The starting design was a 116-residue nanobody set against a mostly helical face of a bacterial F420-non-reducing hydrogenase iron-sulfur subunit D domain-containing protein. All structures and binding effects here were predicted by a model, and none was measured.

Target sequence: MIKKYKPKITLFHCINAFDDCATLPVSPGGAFELKPVKMACSSMVKDVFLLRAFEAGADAVAIFVCPEGQCRYVEGNIRAKKRVNFVRNLLDEIGLGGRRLSLHNVEFGDIETAGRILQQVLSDINDMGPSPAK

Starting nanobody: QVQLQESGGGLVQAGGSLRLSCVASGRTFSTDVVVWFRQAPGKERKFVAAIEDDDTAYAESVKGRFTISRDNAKNTVHLQMNSLKPEDTAVYYCHSYDWDVEESYWGKGTQVTVSS

Structure prediction before any mutation:
């Protein structure tokens, strides 16, 4: 029987977003592998961190940032969007596809929204196929 | 006017080494994200390495063989390429990105040819 491909998703999020209260929803039947990366403030992510994740074999990378008005660094969300847009354009330029990288405003502790977003990311990977960057 | 200039390319035997340099004029790029790309004839441009502050990223195909570094005193980024293979043959481009104005700058490229 052919071994089933398991998509790899790297998720950057603020350290307190899901730490104390809950485990992020695991996909039913192990449909994807999740690698969480906790940061003090995910809105301050560096482009090289995103590039490292793709080079380490991620099929997609998602960033969960605070909703507007709830983040200590309100301008941080604007900066994060600019950083994500740059890397998305770079992914398109090198043929990986910018849809592999996405940024989402997710309330701390909102496991249901987090799970829904991760399922959408999985669906996008299934449409695009595994990352060609081995 | 901002300009990037690559140097250090050339012809080298497999197993050899080259050191590429990217020098910026018209602005300092010490806080930029600087990226090396390469493009073989008829192929898509591929990521090689990036540096942002003291943090680096490498394409898996070059990890352990190539080293990116920054010399802010000379406004220069280097790519040290060791254990070169024929598959590394390409034009290598330096790219920098200025966060504050959201602008990209590209060099004209330097040819690296690795013979077997």
């Amino acid at each position: 029987m052919i071994k089933k491909y398991k998509p790899k998703i790297t998720l950057f999020h603020c350290i307190n977003a899901f730490d104390d209260c809950a485990t992020l929803p695991v996909s039913p039947g192990g449909a994807f592998e999740l690698k969480p990366v906790k940061m003090a403030c995910s809105s301050m992510v560096k482009d090289v961190f995103l590039l490292r994740a793709f080079e380490a074999g991620a099929d997609a990378v998602a960033i969960f940032v605070c909703p507007e008005g709830q983040c200590r660094y309100v301008e941080g969300n604007i900066r994060a969007k600019k950083r994500v847009n740059f890397v998305r354009n770079l992914l398109d330029e090198i043929g990986l596809g910018g849809r592999r990288l996405s940024l989402h405003n997710v309330e701390f502790g909102d496991i249901e929204t987090a799970g829904r977003i991760l399922q959408q990311v999985l669906s996008d990977i299934n449409d695009m196929g595994p990352s060609p960057a081995k | 006017q901002v300009q990037l200039q690559e140097s250090g390319g050339g012809l080298v035997q497999a197993g050899g080494s080259l050191r590429l340099s990217c020098v910026a004029s018209g602005r300092t790029f010490s806080t930029d994200v600087v990226v090396w790309f390469r493009q073989a004839p008829g192929k898509e441009r591929k990521f090689v390495a990036a540096i942002e502050d003291d943090d680096t990223a490498y394409a898996e195909s070059v990890k352990g063989r190539f080293t990116i570094s920054r010399d802010n005193a000379k406004n220069t980024v280097h790519l040290q390429m060791n254990s070169l293979k024929p598959e590394d043959t390409a034009v290598y481009y330096c790219h920098s990105y200025d966060w504050d104005v959201e602008e990209s700058y590209w060099g004209k490229g330097t040819q690296v040819t690795v013979s077997s």

Residues are numbered sequentially along each chain, not by an antibody scheme. In the nanobody's CDR2, Glu52, Asp53 and Asp55 formed a network of salt bridges with the target's Lys46, Arg52 and Arg83. CDR3 lay along target Lys82, Arg83 and Phe86, while framework residues reached target Leu51, Glu55, Leu90, Glu93 and Ile94. Each round altered the best nanobody so far, called the template, and was compared with it.

## Round 1: positions 31 and 100

Changing threonine 31 to asparagine and aspartate 100 to asparagine improved the modelled interface. Asp100 had made no lasting contact, whereas Asn100 formed a backbone hydrogen bond with target Lys82. Position 31 had no stable partner before or after, so position 100 seems the likelier contributor. Both replacements entered the template.

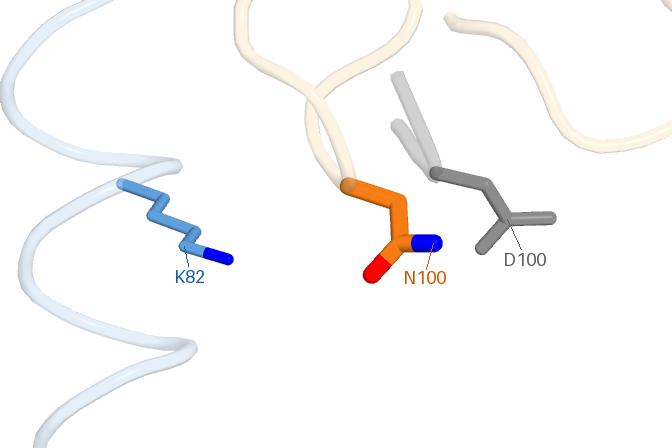
Aspartate 100 to asparagine beside target Lys82, with the old side chain gray, the new one orange and the target blue. Each close-up shows one of several predicted models, with close polar atoms joined by dashes; the text counts only contacts that most of the models share.

## Round 2: positions 56 and 97

With threonine 56 to serine and tyrosine 97 to phenylalanine, predicted affinity decreased sharply. Ser56 kept the backbone hydrogen bond to target Arg52, and Phe97 still rested on target Phe86, so these contacts do not explain the drop. Elsewhere, binder Trp99 left target Arg79 and binder Asn100 lost its bond to target Lys82, although binder Glu102 gained a salt bridge to that lysine.

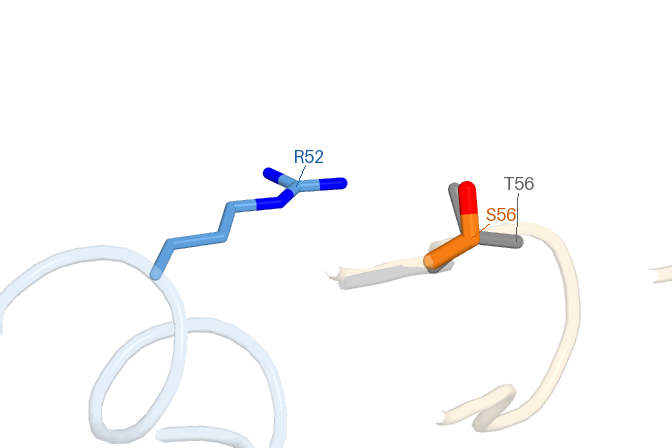
Threonine 56 to serine, next to target Arg52.

## Round 3: positions 52 and 102

Glutamate 52 to methionine and glutamate 102 to glutamine made the modelled interaction much weaker. The variant could not be placed reliably on the target. Glu52 had paired with target Arg83 and hydrogen-bonded to the backbone of target Asp47 and Val48. Methionine cannot reproduce that chemistry, which probably mattered more than altering Glu102, a side chain that only leaned on target Lys82.

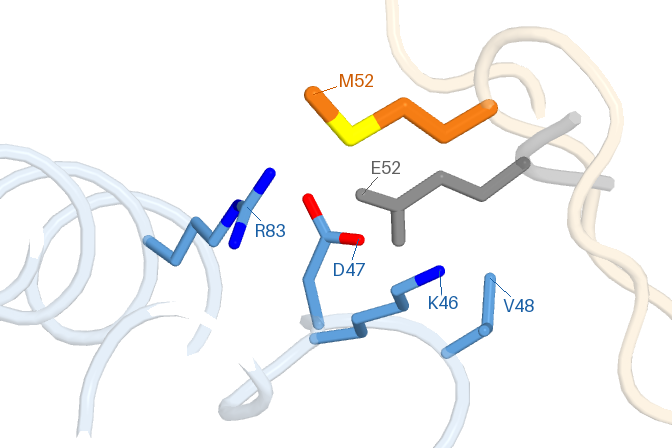
Glutamate 52 to methionine among target Lys46, Asp47, Val48 and Arg83.

## Round 4: positions 99 and 102

After tryptophan 99 to valine and glutamate 102 to aspartate, predicted affinity increased. Val99 still touched target Arg79, Lys82 and Arg83, and Asp102 stayed against that lysine. Binder Asn100 traded its bond with target Lys82 for one with Arg79, and binder Arg45 settled against target Glu93. Smaller side chains may have let CDR3 seat more comfortably. Both were carried forward.

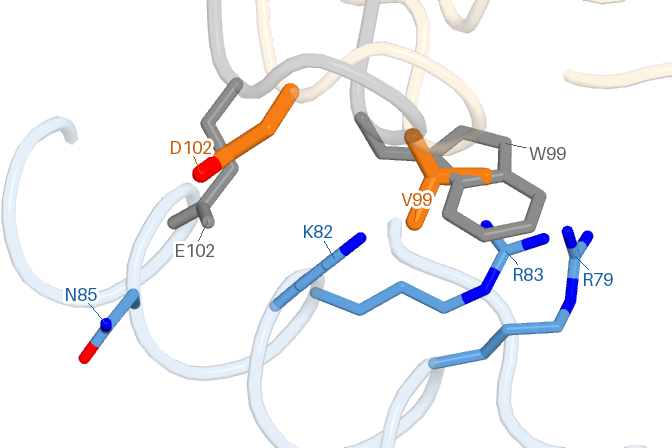
Tryptophan 99 to valine and glutamate 102 to aspartate, with target Arg79, Lys82, Arg83 and Asn85.

## Round 5: positions 56 and 97

When threonine 56 to serine was paired with tyrosine 97 to asparagine, the modelled interface deteriorated. In this template, Tyr97 both lay against target Phe86 and hydrogen-bonded to the backbone of target Lys82. Asn97 kept only the Phe86 contact, plausibly for lack of reach, and binder Asn100 lost its bond to target Arg79. Ser56 bonded as threonine had.

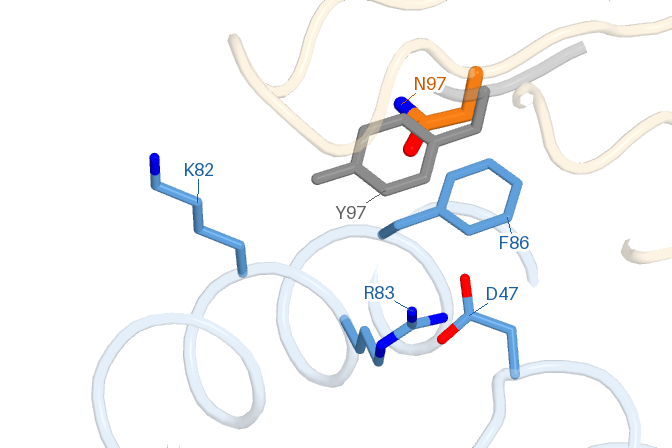
Tyrosine 97 to asparagine, with target Asp47, Lys82, Arg83 and Phe86.

## Round 6: positions 58 and 97

Tyrosine 58 to arginine and tyrosine 97 to arginine brought a large decrease in predicted affinity. Position 58 only grazed target Glu55 in either form. Arg97 gained a salt bridge to target Asp47, but lost the backbone bond to target Lys82 and brought its positive charge near target Arg83. Those costs may have outweighed the new pairing.

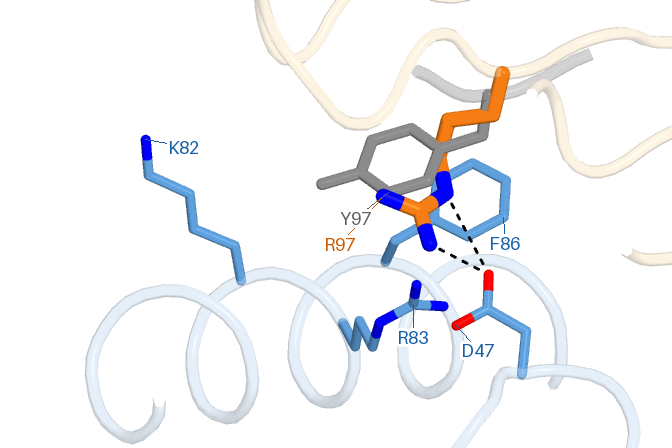
Tyrosine 97 to arginine amid target Asp47, Lys82, Arg83 and Phe86.

## Round 7: positions 50 and 55

With alanine 50 to glutamate and aspartate 55 to leucine, the modelled interface deteriorated severely. No dependable binding arrangement emerged. Leucine could not supply Asp55's salt bridges to target Lys46 and Arg52. Ala50 had just brushed target Val48 and Leu51, a nonpolar spot likely to suit a larger, charged residue poorly.

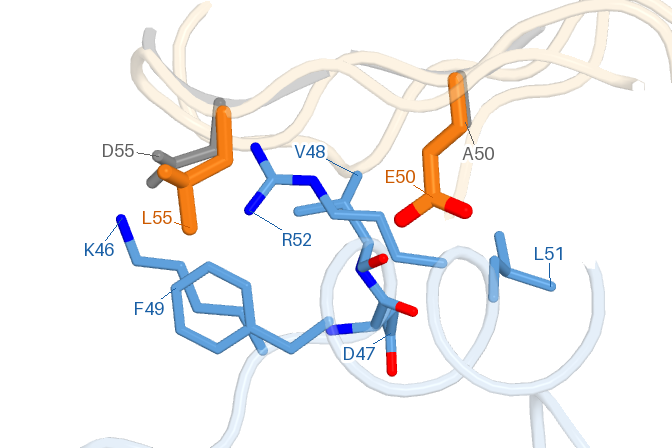
Aspartate 55 to leucine and alanine 50 to glutamate, overlaid on the template's pose near target Lys46, Val48, Leu51 and Arg52.

## Round 8: positions 53 and 97

Aspartate 53 to serine and tyrosine 97 to glutamate weakened the modelled interaction. Ser53 scarcely reached target Lys46, formerly a salt-bridge partner. Glu97 lost the backbone bond to target Lys82 and sat near the likewise negative target Asp47, while binder Val33 and His95 came away from target Phe86. Either replacement could have been responsible.

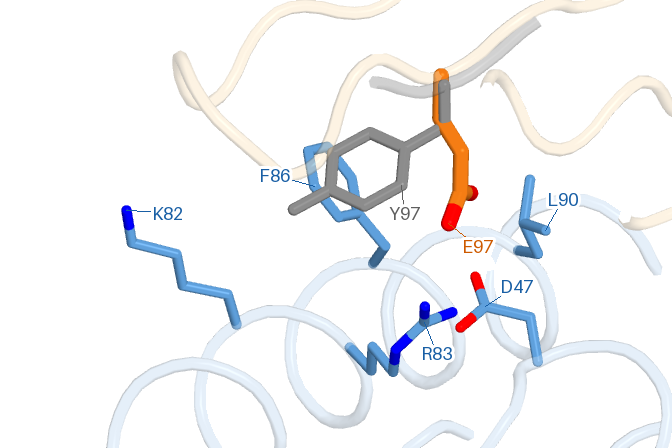
Tyrosine 97 to glutamate, with target Asp47, Lys82, Arg83, Phe86 and Leu90.

## Round 9: positions 56 and 102

Following threonine 56 to tyrosine and aspartate 102 to glutamine, predicted affinity decreased. Tyr56 preserved the backbone bond to target Arg52, Gln102 remained against target Lys82, and binder Asp55 added packing with target Lys46. The contacts leave this result unexplained.

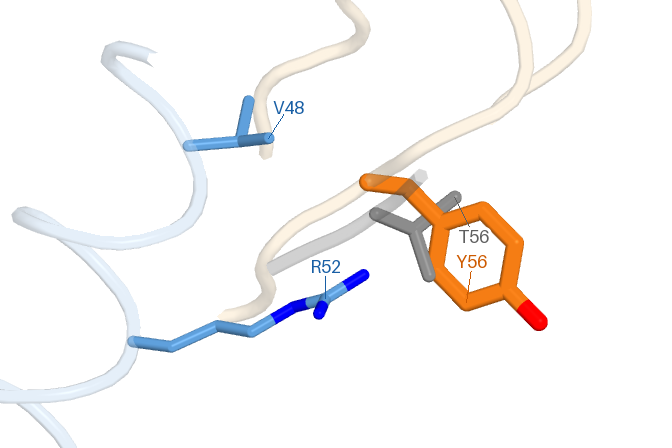
Threonine 56 to tyrosine beside target Val48 and Arg52.

## Round 10: positions 55 and 57

Aspartate 55 to methionine and alanine 57 to tryptophan left the modelled interaction far weaker. The nanobody's placement became uncertain. Both original residues had met target Arg52, Asp55 through charge and Ala57 through close packing. Removing the charge, crowding the site with a bulky ring, or both may have unseated CDR2.

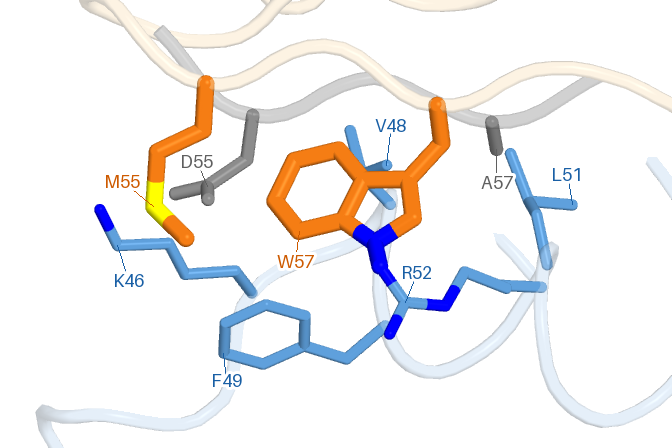
Aspartate 55 to methionine and alanine 57 to tryptophan, near target Lys46, Val48, Phe49 and Arg52.

## Round 11: positions 52 and 97

On changing glutamate 52 to tryptophan and tyrosine 97 to methionine, predicted affinity fell steeply. The model settled on no trustworthy pose. Tryptophan is large and lacks the carboxylate that had engaged target Arg83 and the backbone of target Asp47 and Val48, while methionine lacks tyrosine's hydroxyl. Polar contacts from both loops probably suffered.

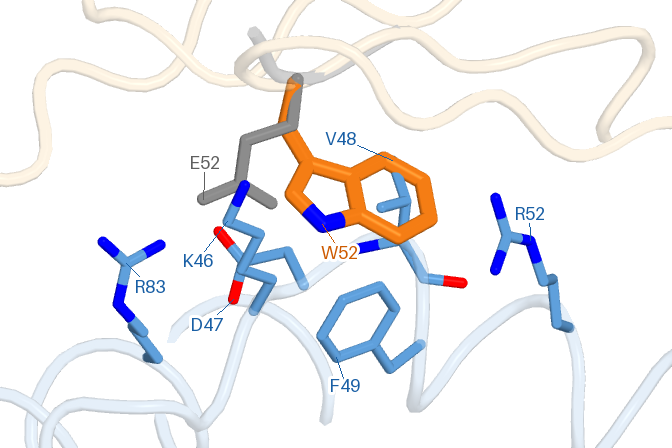
Glutamate 52 to tryptophan, superimposed on the template's pose near target Lys46, Asp47, Val48 and Arg83.

## Round 12: positions 33 and 98

With valine 33 to threonine and aspartate 98 to asparagine, the modelled interaction grew stronger. Threonine resembles valine in shape but carries a hydroxyl. Thr33 kept the packing against target Asp47 and Phe86 and added a hydrogen bond to Asp47. That bond is the likeliest explanation, since position 98 made no persistent contact in either form. This variant became the template.

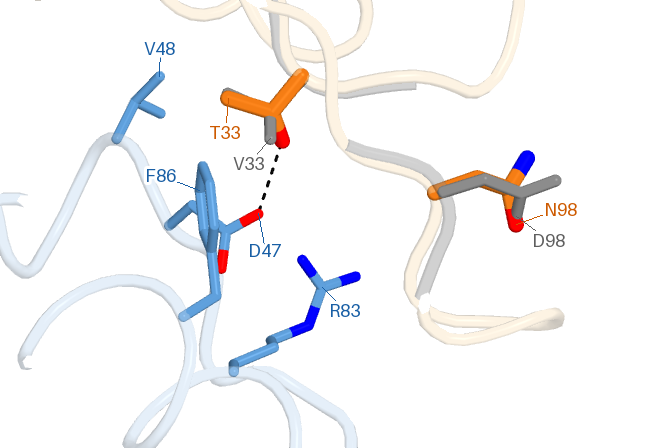
Valine 33 to threonine and aspartate 98 to asparagine, with target Asp47, Val48, Arg83 and Phe86.

## Round 13: positions 55 and 97

Aspartate 55 to tyrosine and tyrosine 97 to leucine decreased predicted affinity. Tyr55 lay against target Lys46, Val48 and Phe49, but the salt bridges at that position were gone. Leu97 touched target Phe86 without bonding to target Lys82, and binder Arg45 lost its salt bridge to target Glu93. Added packing apparently did not repay the polar losses.

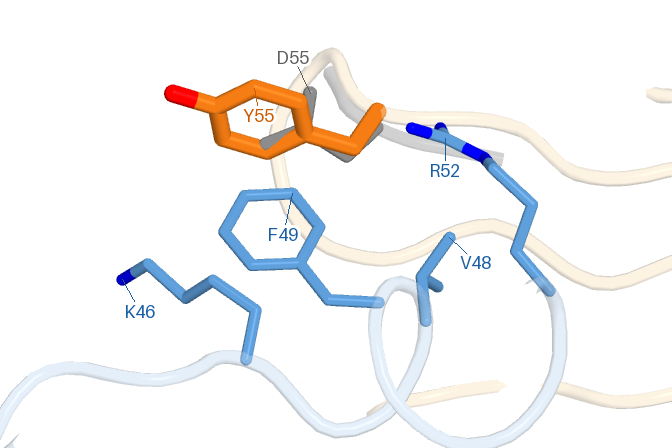
Aspartate 55 to tyrosine among target Lys46, Val48, Phe49 and Arg52.

## Round 14: positions 55 and 97

Under aspartate 55 to phenylalanine and tyrosine 97 to proline, the modelled interface deteriorated greatly. Phe55 also exchanged salt bridges for packing, and Pro97 retained only the contact with target Phe86. Binder Val99 withdrew from target Arg79 and Lys82, suggesting that proline's constrained backbone distorted CDR3.

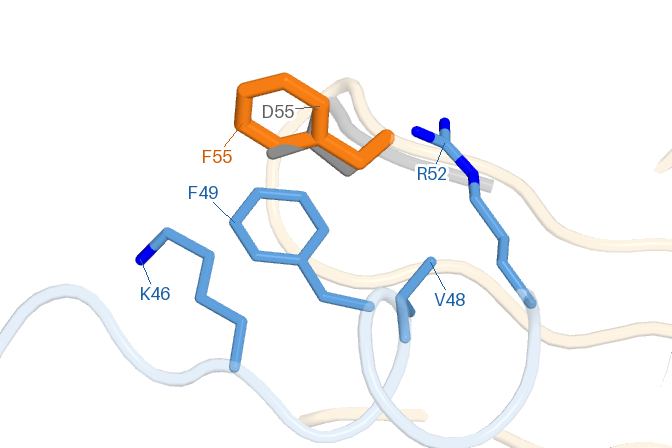
Aspartate 55 to phenylalanine, with target Lys46, Val48, Phe49 and Arg52.

## Round 15: positions 52 and 97

Combining glutamate 52 to methionine with tyrosine 97 to leucine weakened the modelled interaction drastically. No convincing pose was found. Leu97 had been compatible with a defined pose in round 13, so suspicion falls mainly on the loss of Glu52's salt bridge and hydrogen bonds.

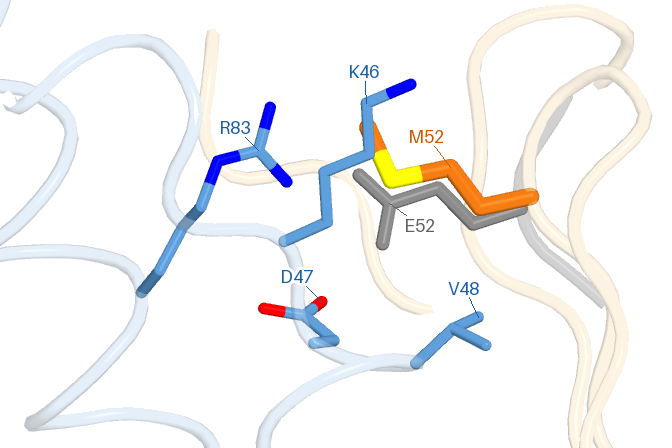
Glutamate 52 to methionine beside target Lys46, Asp47, Val48 and Arg83.

## Round 16: positions 56 and 99

With threonine 56 to aspartate and valine 99 to tryptophan, predicted affinity decreased. Asp56 held the backbone bond to target Arg52. Trp99 met target Arg79 and Arg83 but missed Lys82, and binder Asn100 lost its bond to target Arg79. As in round 4, that bond went with valine, which suggests the smaller residue fitted better.

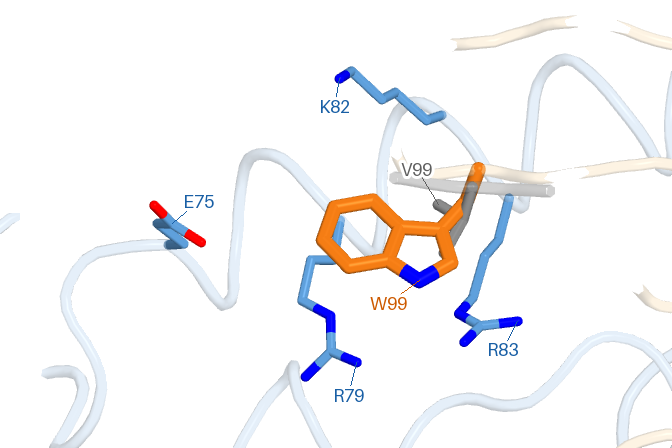
Valine 99 to tryptophan, with target Glu75, Arg79, Lys82 and Arg83.

## The resulting design

The best design was the template from round 12, with a confidently modelled interface and much higher predicted affinity than the start. Its new residues were Asn31, Thr33, Asn98, Val99, Asn100 and Asp102.

Final nanobody: QVQLQESGGGLVQAGGSLRLSCVASGRTFSNDTVVWFRQAPGKERKFVAAIEDDDTAYAESVKGRFTISRDNAKNTVHLQMNSLKPEDTAVYYCHSYNVNVDESYWGKGTQVTVSS

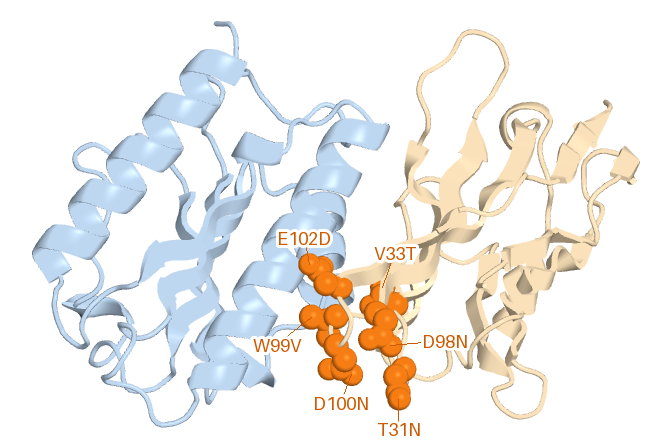
The whole final complex, with the target pale blue, the binder pale orange and side chains that differ from the start as orange spheres.

## What this target wants

Replacements always came in pairs, so preferences at single positions are inferences. The predictions favored an acidic CDR2: Glu52 for target Arg83 and the backbone of Asp47 and Val48, Asp53 for target Lys46, and Asp55 for target Lys46 and Arg52. In CDR1, they favored a small hydrogen-bonding Thr33 facing target Asp47.

In CDR3, the preferred combination was Tyr97 against target Phe86 and the Lys82 backbone, a compact Val99, a neutral Asn100 bonded to target Arg79, and a short Asp102 beside target Lys82. The framework went untested, but Phe37 covered target Leu90 and Ile94, while Arg45 and Trp106 engaged target Glu93.

The predictions disfavored variants that removed a CDR2 acid, enlarged binder Ala50 or Ala57, or replaced binder Thr56 or Tyr97, even conservatively.